The target is a Bacteroidota protein of the polyketide cyclase / dehydrase and lipid transport family, and the starting design is a 68-residue minibinder.

Target: MENENNVVFTKIEIQATPEQVWNVLTDWNMLKEWSSSFIGISVSKPVKGEKFVSYFKNPLSSGNIALEHICTEYEEGVKFGWSGDIIGKIKDHHVYSLEPTPSGTTLFKQEDGLHGPHSKFFNFLAEHKMTAMYKRFNKELKIRVESIYLKY

Starting design: MRLKMLVANFLSDEELARLIAKYVKENGISLSELEKELVEFSKFNKESAEFLKRLRNIVKKYIKRIER

Modelled complex:
Amino acid sequence: MENENNVVFTKIEIQATPEQVWNVLTDWNMLKEWSSSFIGISVSKPVKGEKFVSYFKNPLSSGNIALEHICTEYEEGVKFGWSGDIIGKIKDHHVYSLEPTPSGTTLFKQEDGLHGPHSKFFNFLAEHKMTAMYKRFNKELKIRVESIYLKY
Amino acid sequence: MRLKMLVANFLSDEELARLIAKYVKENGISLSELEKELVEFSKFNKESAEFLKRLRNIVKKYIKRIER
Repeated sequence: MENENNVVFTKIEIQATPEQVWNVLTDWNMLKEWSSSFIGISVSKPVKGEKFVSYFKNPLSSGNIALEHICTEYEEGVKFGWSGDIIGKIKDHHVYSLEPTPSGTTLFKQEDGLHGPHSKFFNFLAEHKMTAMYKRFNKELKIRVESIYLKY
Repeated sequence: MRLKMLVANFLSDEELARLIAKYVKENGISLSELEKELVEFSKFNKESAEFLKRLRNIVKKYIKRIER
């Protein structure tokens, strides 16, 4: 990892085990059924160091956005991350991570940021929207996971 | 077709203008300095030409106003 810190950090507690949360998160074909933002990937399973494409809904049109990435982390039940070209020489580093809580639930975390020349300016432009999108995704994941595993 | 996209593409010009104004104030730089940086950045970023053009146009509008 580069010396630069990410700038977006979000978290939410999900009333399910890390394995249960992971199973929903990585059921790539079902993402579009519950997520209003991240809706799939181009491979059946990401492999660290290998390229893949992520798909997001375009909030301003009916189309989708395709972003090329290299998988930077893939640890079952723990974390999934990527880095990709965003604009010019600027790259992102987006990581989903799952942390078990003492009560056996999951703290689902996202972090992200832009890295490279002029990244400070572009982080400033994007930070609030990225944070809002990721908080929304967190809530949508929580709802989906809990609807499957929490029978009350 | 696959495109590389910055999330900020989805902000309105009005929101981008507000953020740019806040950025220059908080970082103690001039709009002219920012415009020069955007022009240099544009030379190397064909994929993002439309977004960078939007930013440059917003900055030019602010330079014409007596700002900061």

The binder's three helices gather around a target helix bearing F121, F122, F124 and L125, while its N-terminal loop reaches target I65, I86 and K129. All structures and outcomes here are computed, not measured. Each variant is made from the baseline, the best design so far. Swapped residues are the binder's, and the partners they touch are the target's.

In helix 2, E37 grazes target H118, while loop residue N45 hydrogen-bonds to the backbone of target G88. Will E37→L + N45→Y let the binder engage the target more strongly?

Prediction: No, less strongly. L37 meets H118 and F121, but Y45 finds no steady partner and the pose shifts. The lost hydrogen bond may outweigh the added nonpolar contact.

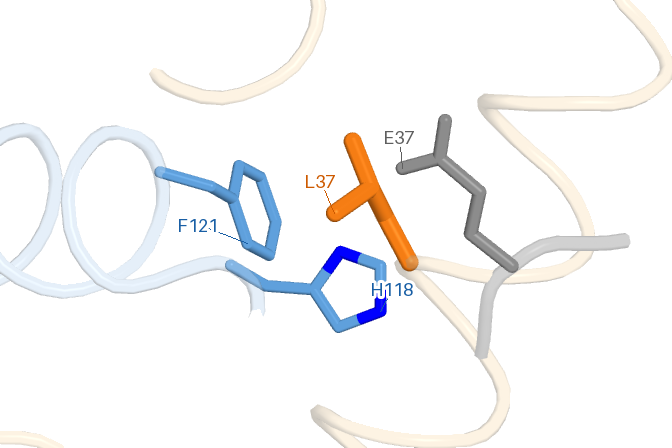
E37→L beside target H118 and F121, with the old side chain gray, the new orange and target residues blue. Only one of the repeated predictions is pictured each time, with dashes for its possible hydrogen bonds; a bond that most other predictions lack is treated as absent in the text.

Also in helix 2, L34 touches target F121, and F41 nestles among I87, I90, H118 and F122. Which binds more tightly, the L34→V + F41→Y variant or the baseline?

Prediction: The baseline, by far. V34 keeps F121, but Y41 leaves both isoleucines and gains S119 as the pose moves. A hydroxyl may suit this greasy site poorly, though either swap could be responsible.

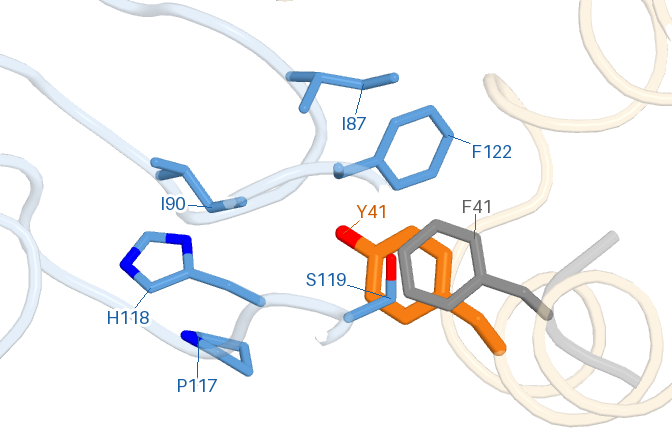
F41→Y near target I87, H118 and F122, with the old binder overlaid on the new pose.

L34→Q alone changes that leucine against target F121. Is this variant a poorer binder than the baseline?

Prediction: Yes, much poorer. Q34 hardly reaches F121, suggesting that a polar amide cannot replace leucine's hydrophobic contact with the ring.

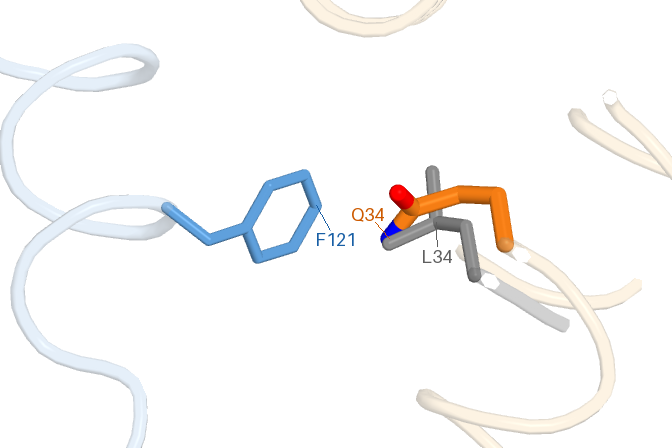
L34→Q beside target F121.

E37 only brushes target H118, and F44, also in helix 2, has no steady partner. Does E37→Q + F44→N improve, impair or maintain binding?

Prediction: It likely improves binding, and this variant becomes the baseline. Neither new residue holds a steady target contact, so the contacts do not explain the gain.

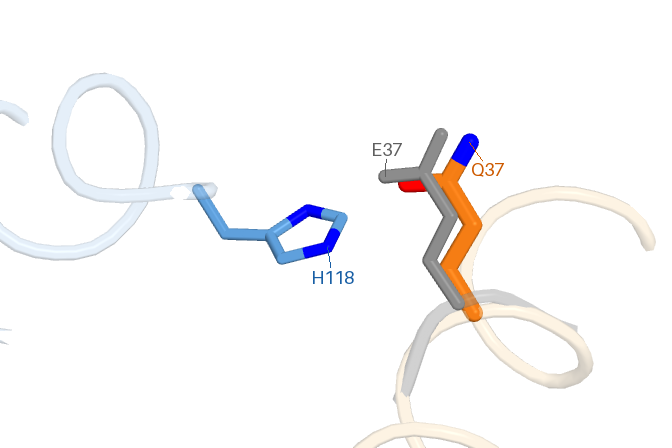
E37→Q near target H118.

N45 lies against target G88 and hydrogen-bonds to its backbone. Should N45→D be considered a downgrade?

Prediction: No, a lateral move, so the baseline stays. D45 keeps the bond and also touches I87. Unlike tyrosine, aspartate matches asparagine's size and probably fills the same role.

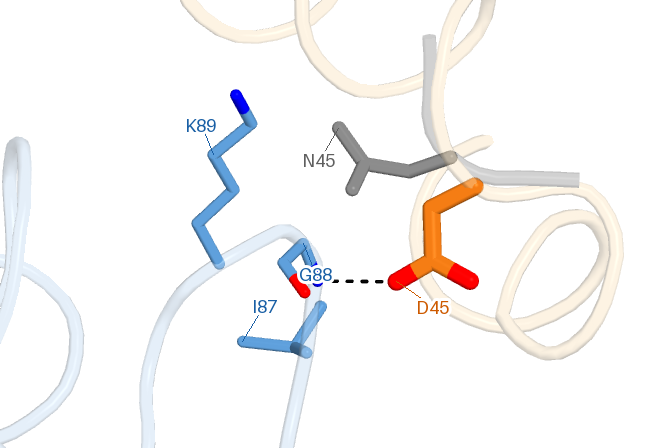
N45→D beside target I87, G88 and K89.

In the baseline's N-terminal loop, M5 touches target I86, and L6 meets F56, I65, L67 and M130. Will M5→E + L6→V strengthen the interaction?

Prediction: No, it weakens it. E5 lies against I65, V6 has no steady partner, and the pose shifts. Valine may be too short for this hydrophobic patch, and the new charge may also hurt.

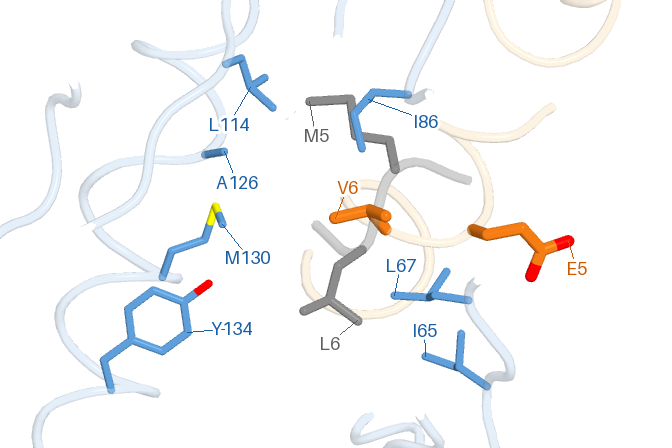
M5→E + L6→V near target I65, L67, I86 and M130.

Y23, in helix 1, spans target K120, F121 and F124. Between the Y23→I variant and the baseline, which binds more tightly?

Prediction: The baseline, by a wide margin. The variant cannot be placed on the target with confidence. Tyrosine's broad ring probably anchors the helix in a way that branched isoleucine cannot.

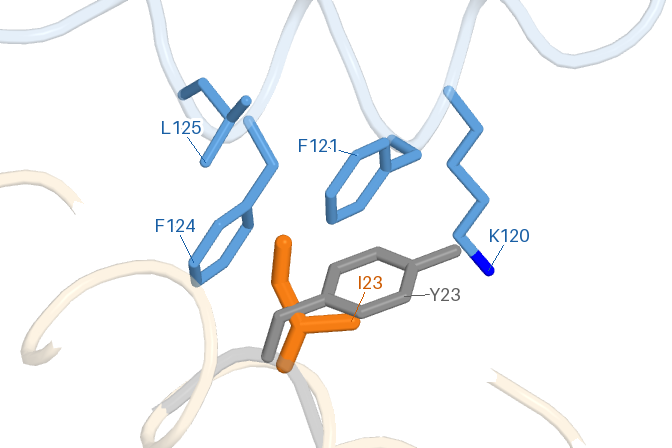
Y23→I near target K120, F121, F124 and L125, with the variant overlaid on the earlier pose.

L3, in the N-terminal loop, makes only glancing contact with target L67. Is the L3→Q variant a poorer binder?

Prediction: No, a better one, and it becomes the baseline. Q3 hydrogen-bonds to the backbone of A66, and binder R2 gains contact with E68. The amide likely fastens the loop to this target strand.

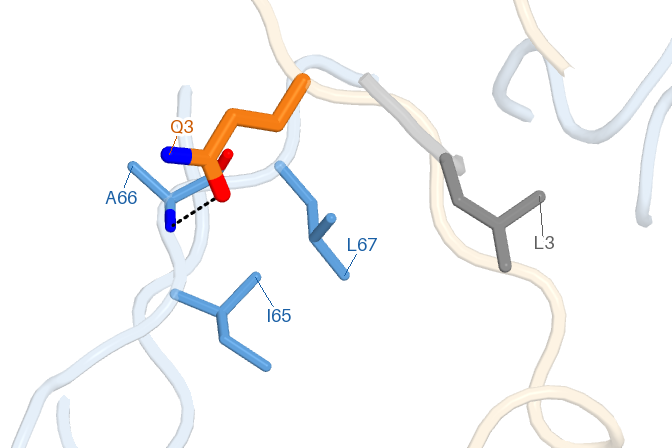
L3→Q beside target I65, A66 and L67, with the old binder overlaid on the new pose.

F41 now contacts target I87, H118 and F122, and L52 in helix 3 shares I87 and F122. Estimate how F41→V + L52→A affects binding.

Prediction: It likely impairs binding. V41 keeps the same partners, but A52 has no steady one. Shrinking both side chains plausibly leaves the site underfilled.

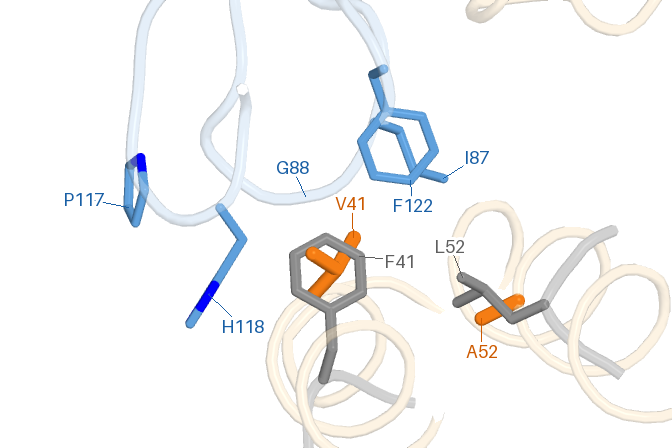
F41→V + L52→A near target I87, H118 and F122.

Loop residue F10 rests on target P59 and L60, and N27 in helix 1 hydrogen-bonds to K120. Would F10→M + N27→E be a downgrade?

Prediction: No, essentially a sideways step, and it is not kept. M10 retains both partners and adds K129, while E27 forms a salt bridge with K120. Each seems to trade one workable interaction for another.

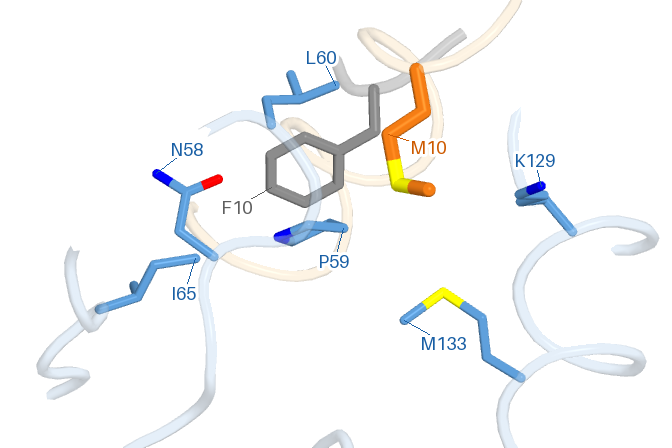
F10→M near target P59, L60 and K129.

K22, in helix 1, lies along target F124, while L52 meets I87 and F122. Will K22→W + L52→I give the binder a stronger hold?

Prediction: No, a far weaker one. W22 keeps F124 and adds H128, I52 keeps its partners, and the N-terminal loop's contacts rearrange. Poorer shape fit is possible, but neither swap can be singled out.

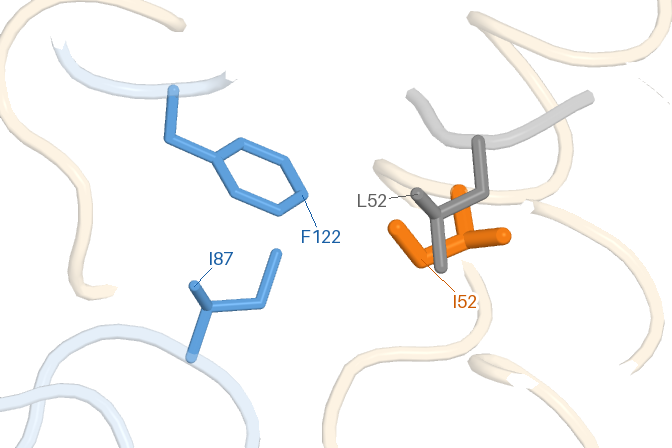
L52→I beside target I87 and F122.

K22→E alone reverses the charge beside target F124. Which binds more tightly, this variant or the baseline?

Prediction: The baseline, by a long way. E22 has no steady contact, and the pose shifts. Lysine's long, flexible chain may lie along the ring better than glutamate's shorter one, with its positive charge perhaps helping.

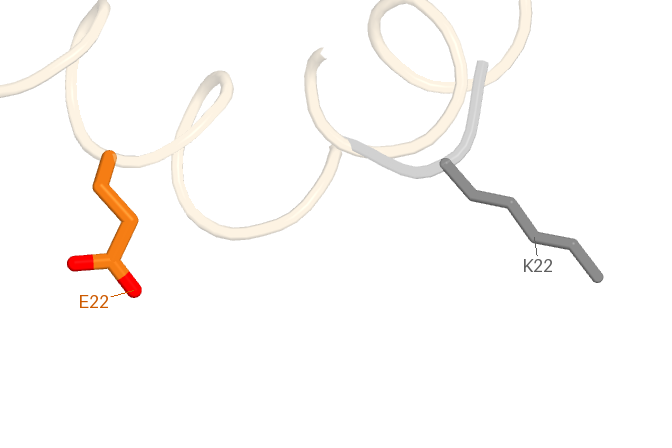
K22→E, with the old binder overlaid on the new pose and no target residue close enough to draw.

I20, in helix 1, touches target F121, and F41 sits among I87, H118 and F122. Is the I20→P + F41→G variant a poorer binder?

Prediction: Yes, far poorer. P20 and G41 only skim F121 and H118, respectively, and the pose changes. Both swaps remove hydrophobic bulk and may also destabilize their helices.

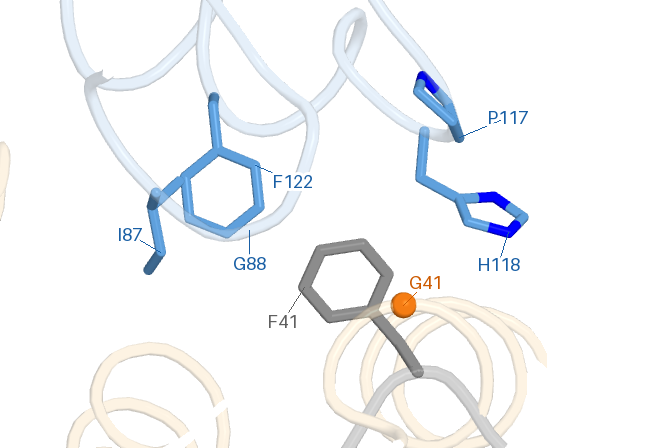
F41→G near target I87, H118 and F122.

L52→F changes only the helix 3 leucine against target I87 and F122. Does it improve, impair or maintain binding?

Prediction: It likely impairs binding. F52 has the same partners, so contacts alone give no explanation. Together with the alanine and isoleucine variants, it hints that leucine's shape fits best.

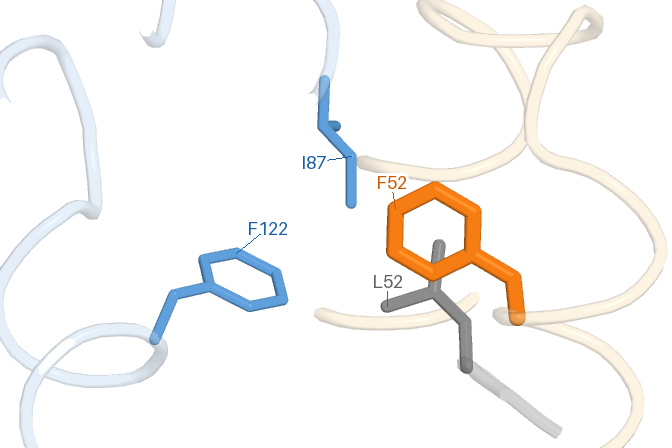
L52→F beside target I87 and F122.

F10→M, this time alone, replaces the ring resting on target P59 and L60. Should it count as a downgrade?

Prediction: No, it is roughly level, and the baseline stands. M10 keeps P59 and exchanges L60 for K129 and M133. A flexible nonpolar chain apparently serves as well as a ring here.

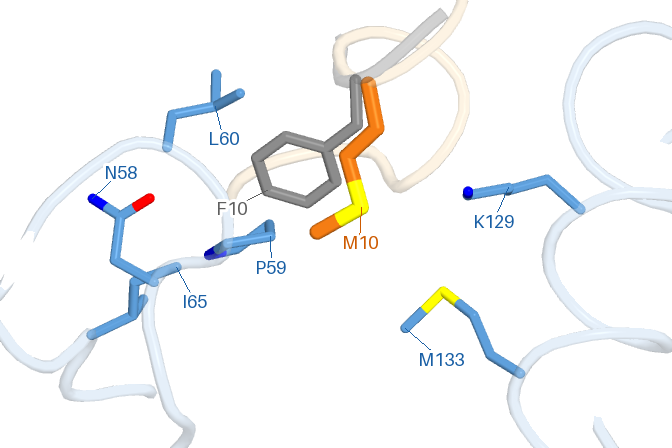
F10→M near target P59, L60, K129 and M133.

F41→W enlarges the ring among target I87, H118 and F122. Will it let the binder engage more strongly?

Prediction: No, much less strongly. W41 keeps those partners and adds I90, while binder R2 and M5 lose their holds on E68, I65 and L67. The site may be sized for phenylalanine, so extra contact need not mean better fit.

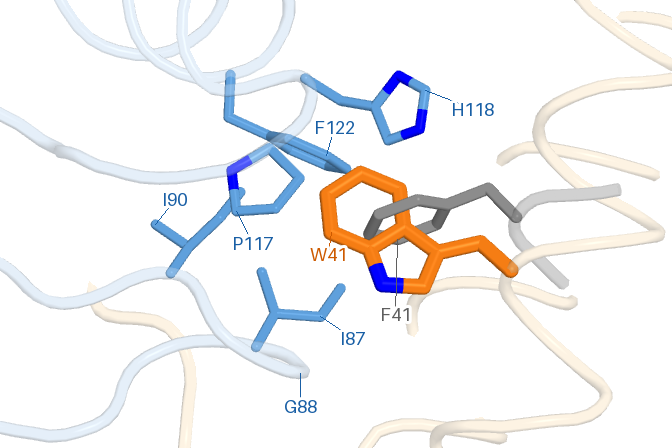
F41→W among target I87, I90, H118 and F122.

Loop residue K4 lies against target D85, while F41 touches I87, H118 and F122. Which binds more tightly, the K4→E + F41→Q variant or the baseline?

Prediction: The baseline does. E4 brings a like charge close to D85, and Q41 gives up its partners for I90. Repulsion and lost aromatic contact could both contribute.

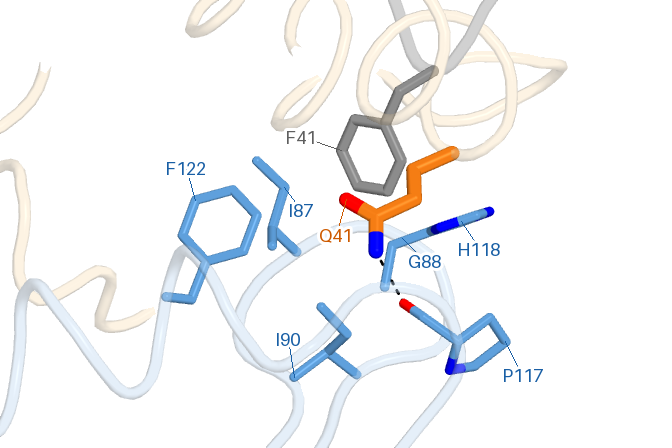
F41→Q near target I87, I90, H118 and F122.

R2, near the N-terminus, forms salt bridges with target E68 and D85. Is the R2→E variant a poorer binder?

Prediction: No, an equivalent one, and it is not adopted. E2 loses the bridges and merely grazes A66. Charge pairs on a probably mobile, exposed terminus may contribute little.

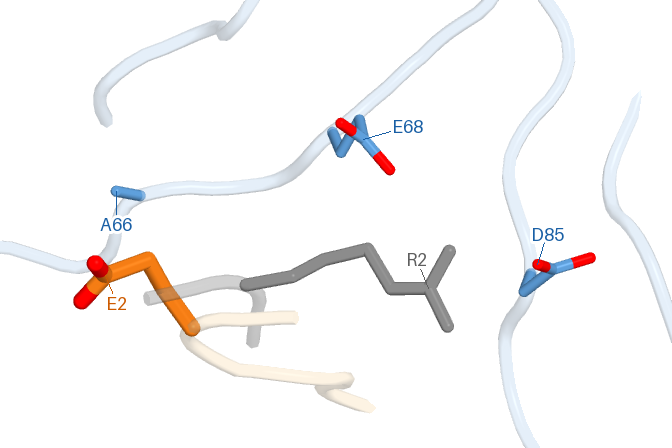
R2→E near target A66, E68 and D85.

The best design overall carries L3→Q + E37→Q + F44→N. It has a confidently modelled interface and is predicted to bind better than the starting design.

Final design: MRQKMLVANFLSDEELARLIAKYVKENGISLSELEKQLVEFSKNNKESAEFLKRLRNIVKKYIKRIER

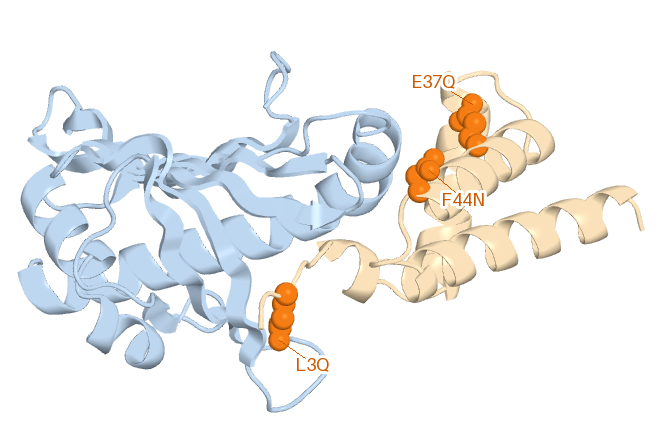
The final complex, with the target pale blue, the binder pale orange and the side chains that differ from the start as orange spheres.

The predictions favor close-fitting, largely nonpolar contacts around the target's aromatic helix. On the binder, that means Y23's ring across target K120, F121 and F124, K22's long chain along F124, L34 against F121, and F41 with L52 against I87 and F122. Keeping I20 and a hydrophobic M5 and L6 also looks wise, though these were changed only in paired swaps.

At the edges, the predictions favor glutamine at binder position 3 to bond with the backbone of target A66, and asparagine or aspartate at 45 beside G88. Q37 and N44 help as a pair, for unclear reasons. Position 10 accepts phenylalanine or methionine, and glutamate appears tolerated at 2 and 27.

The predictions discourage polar swaps in the hydrophobic contacts, reshaping F41 or L52, losing Y23's ring and putting an acid at 22. Proline or glycine at helical contacts, and an acid at 4 beside target D85, are also suspect.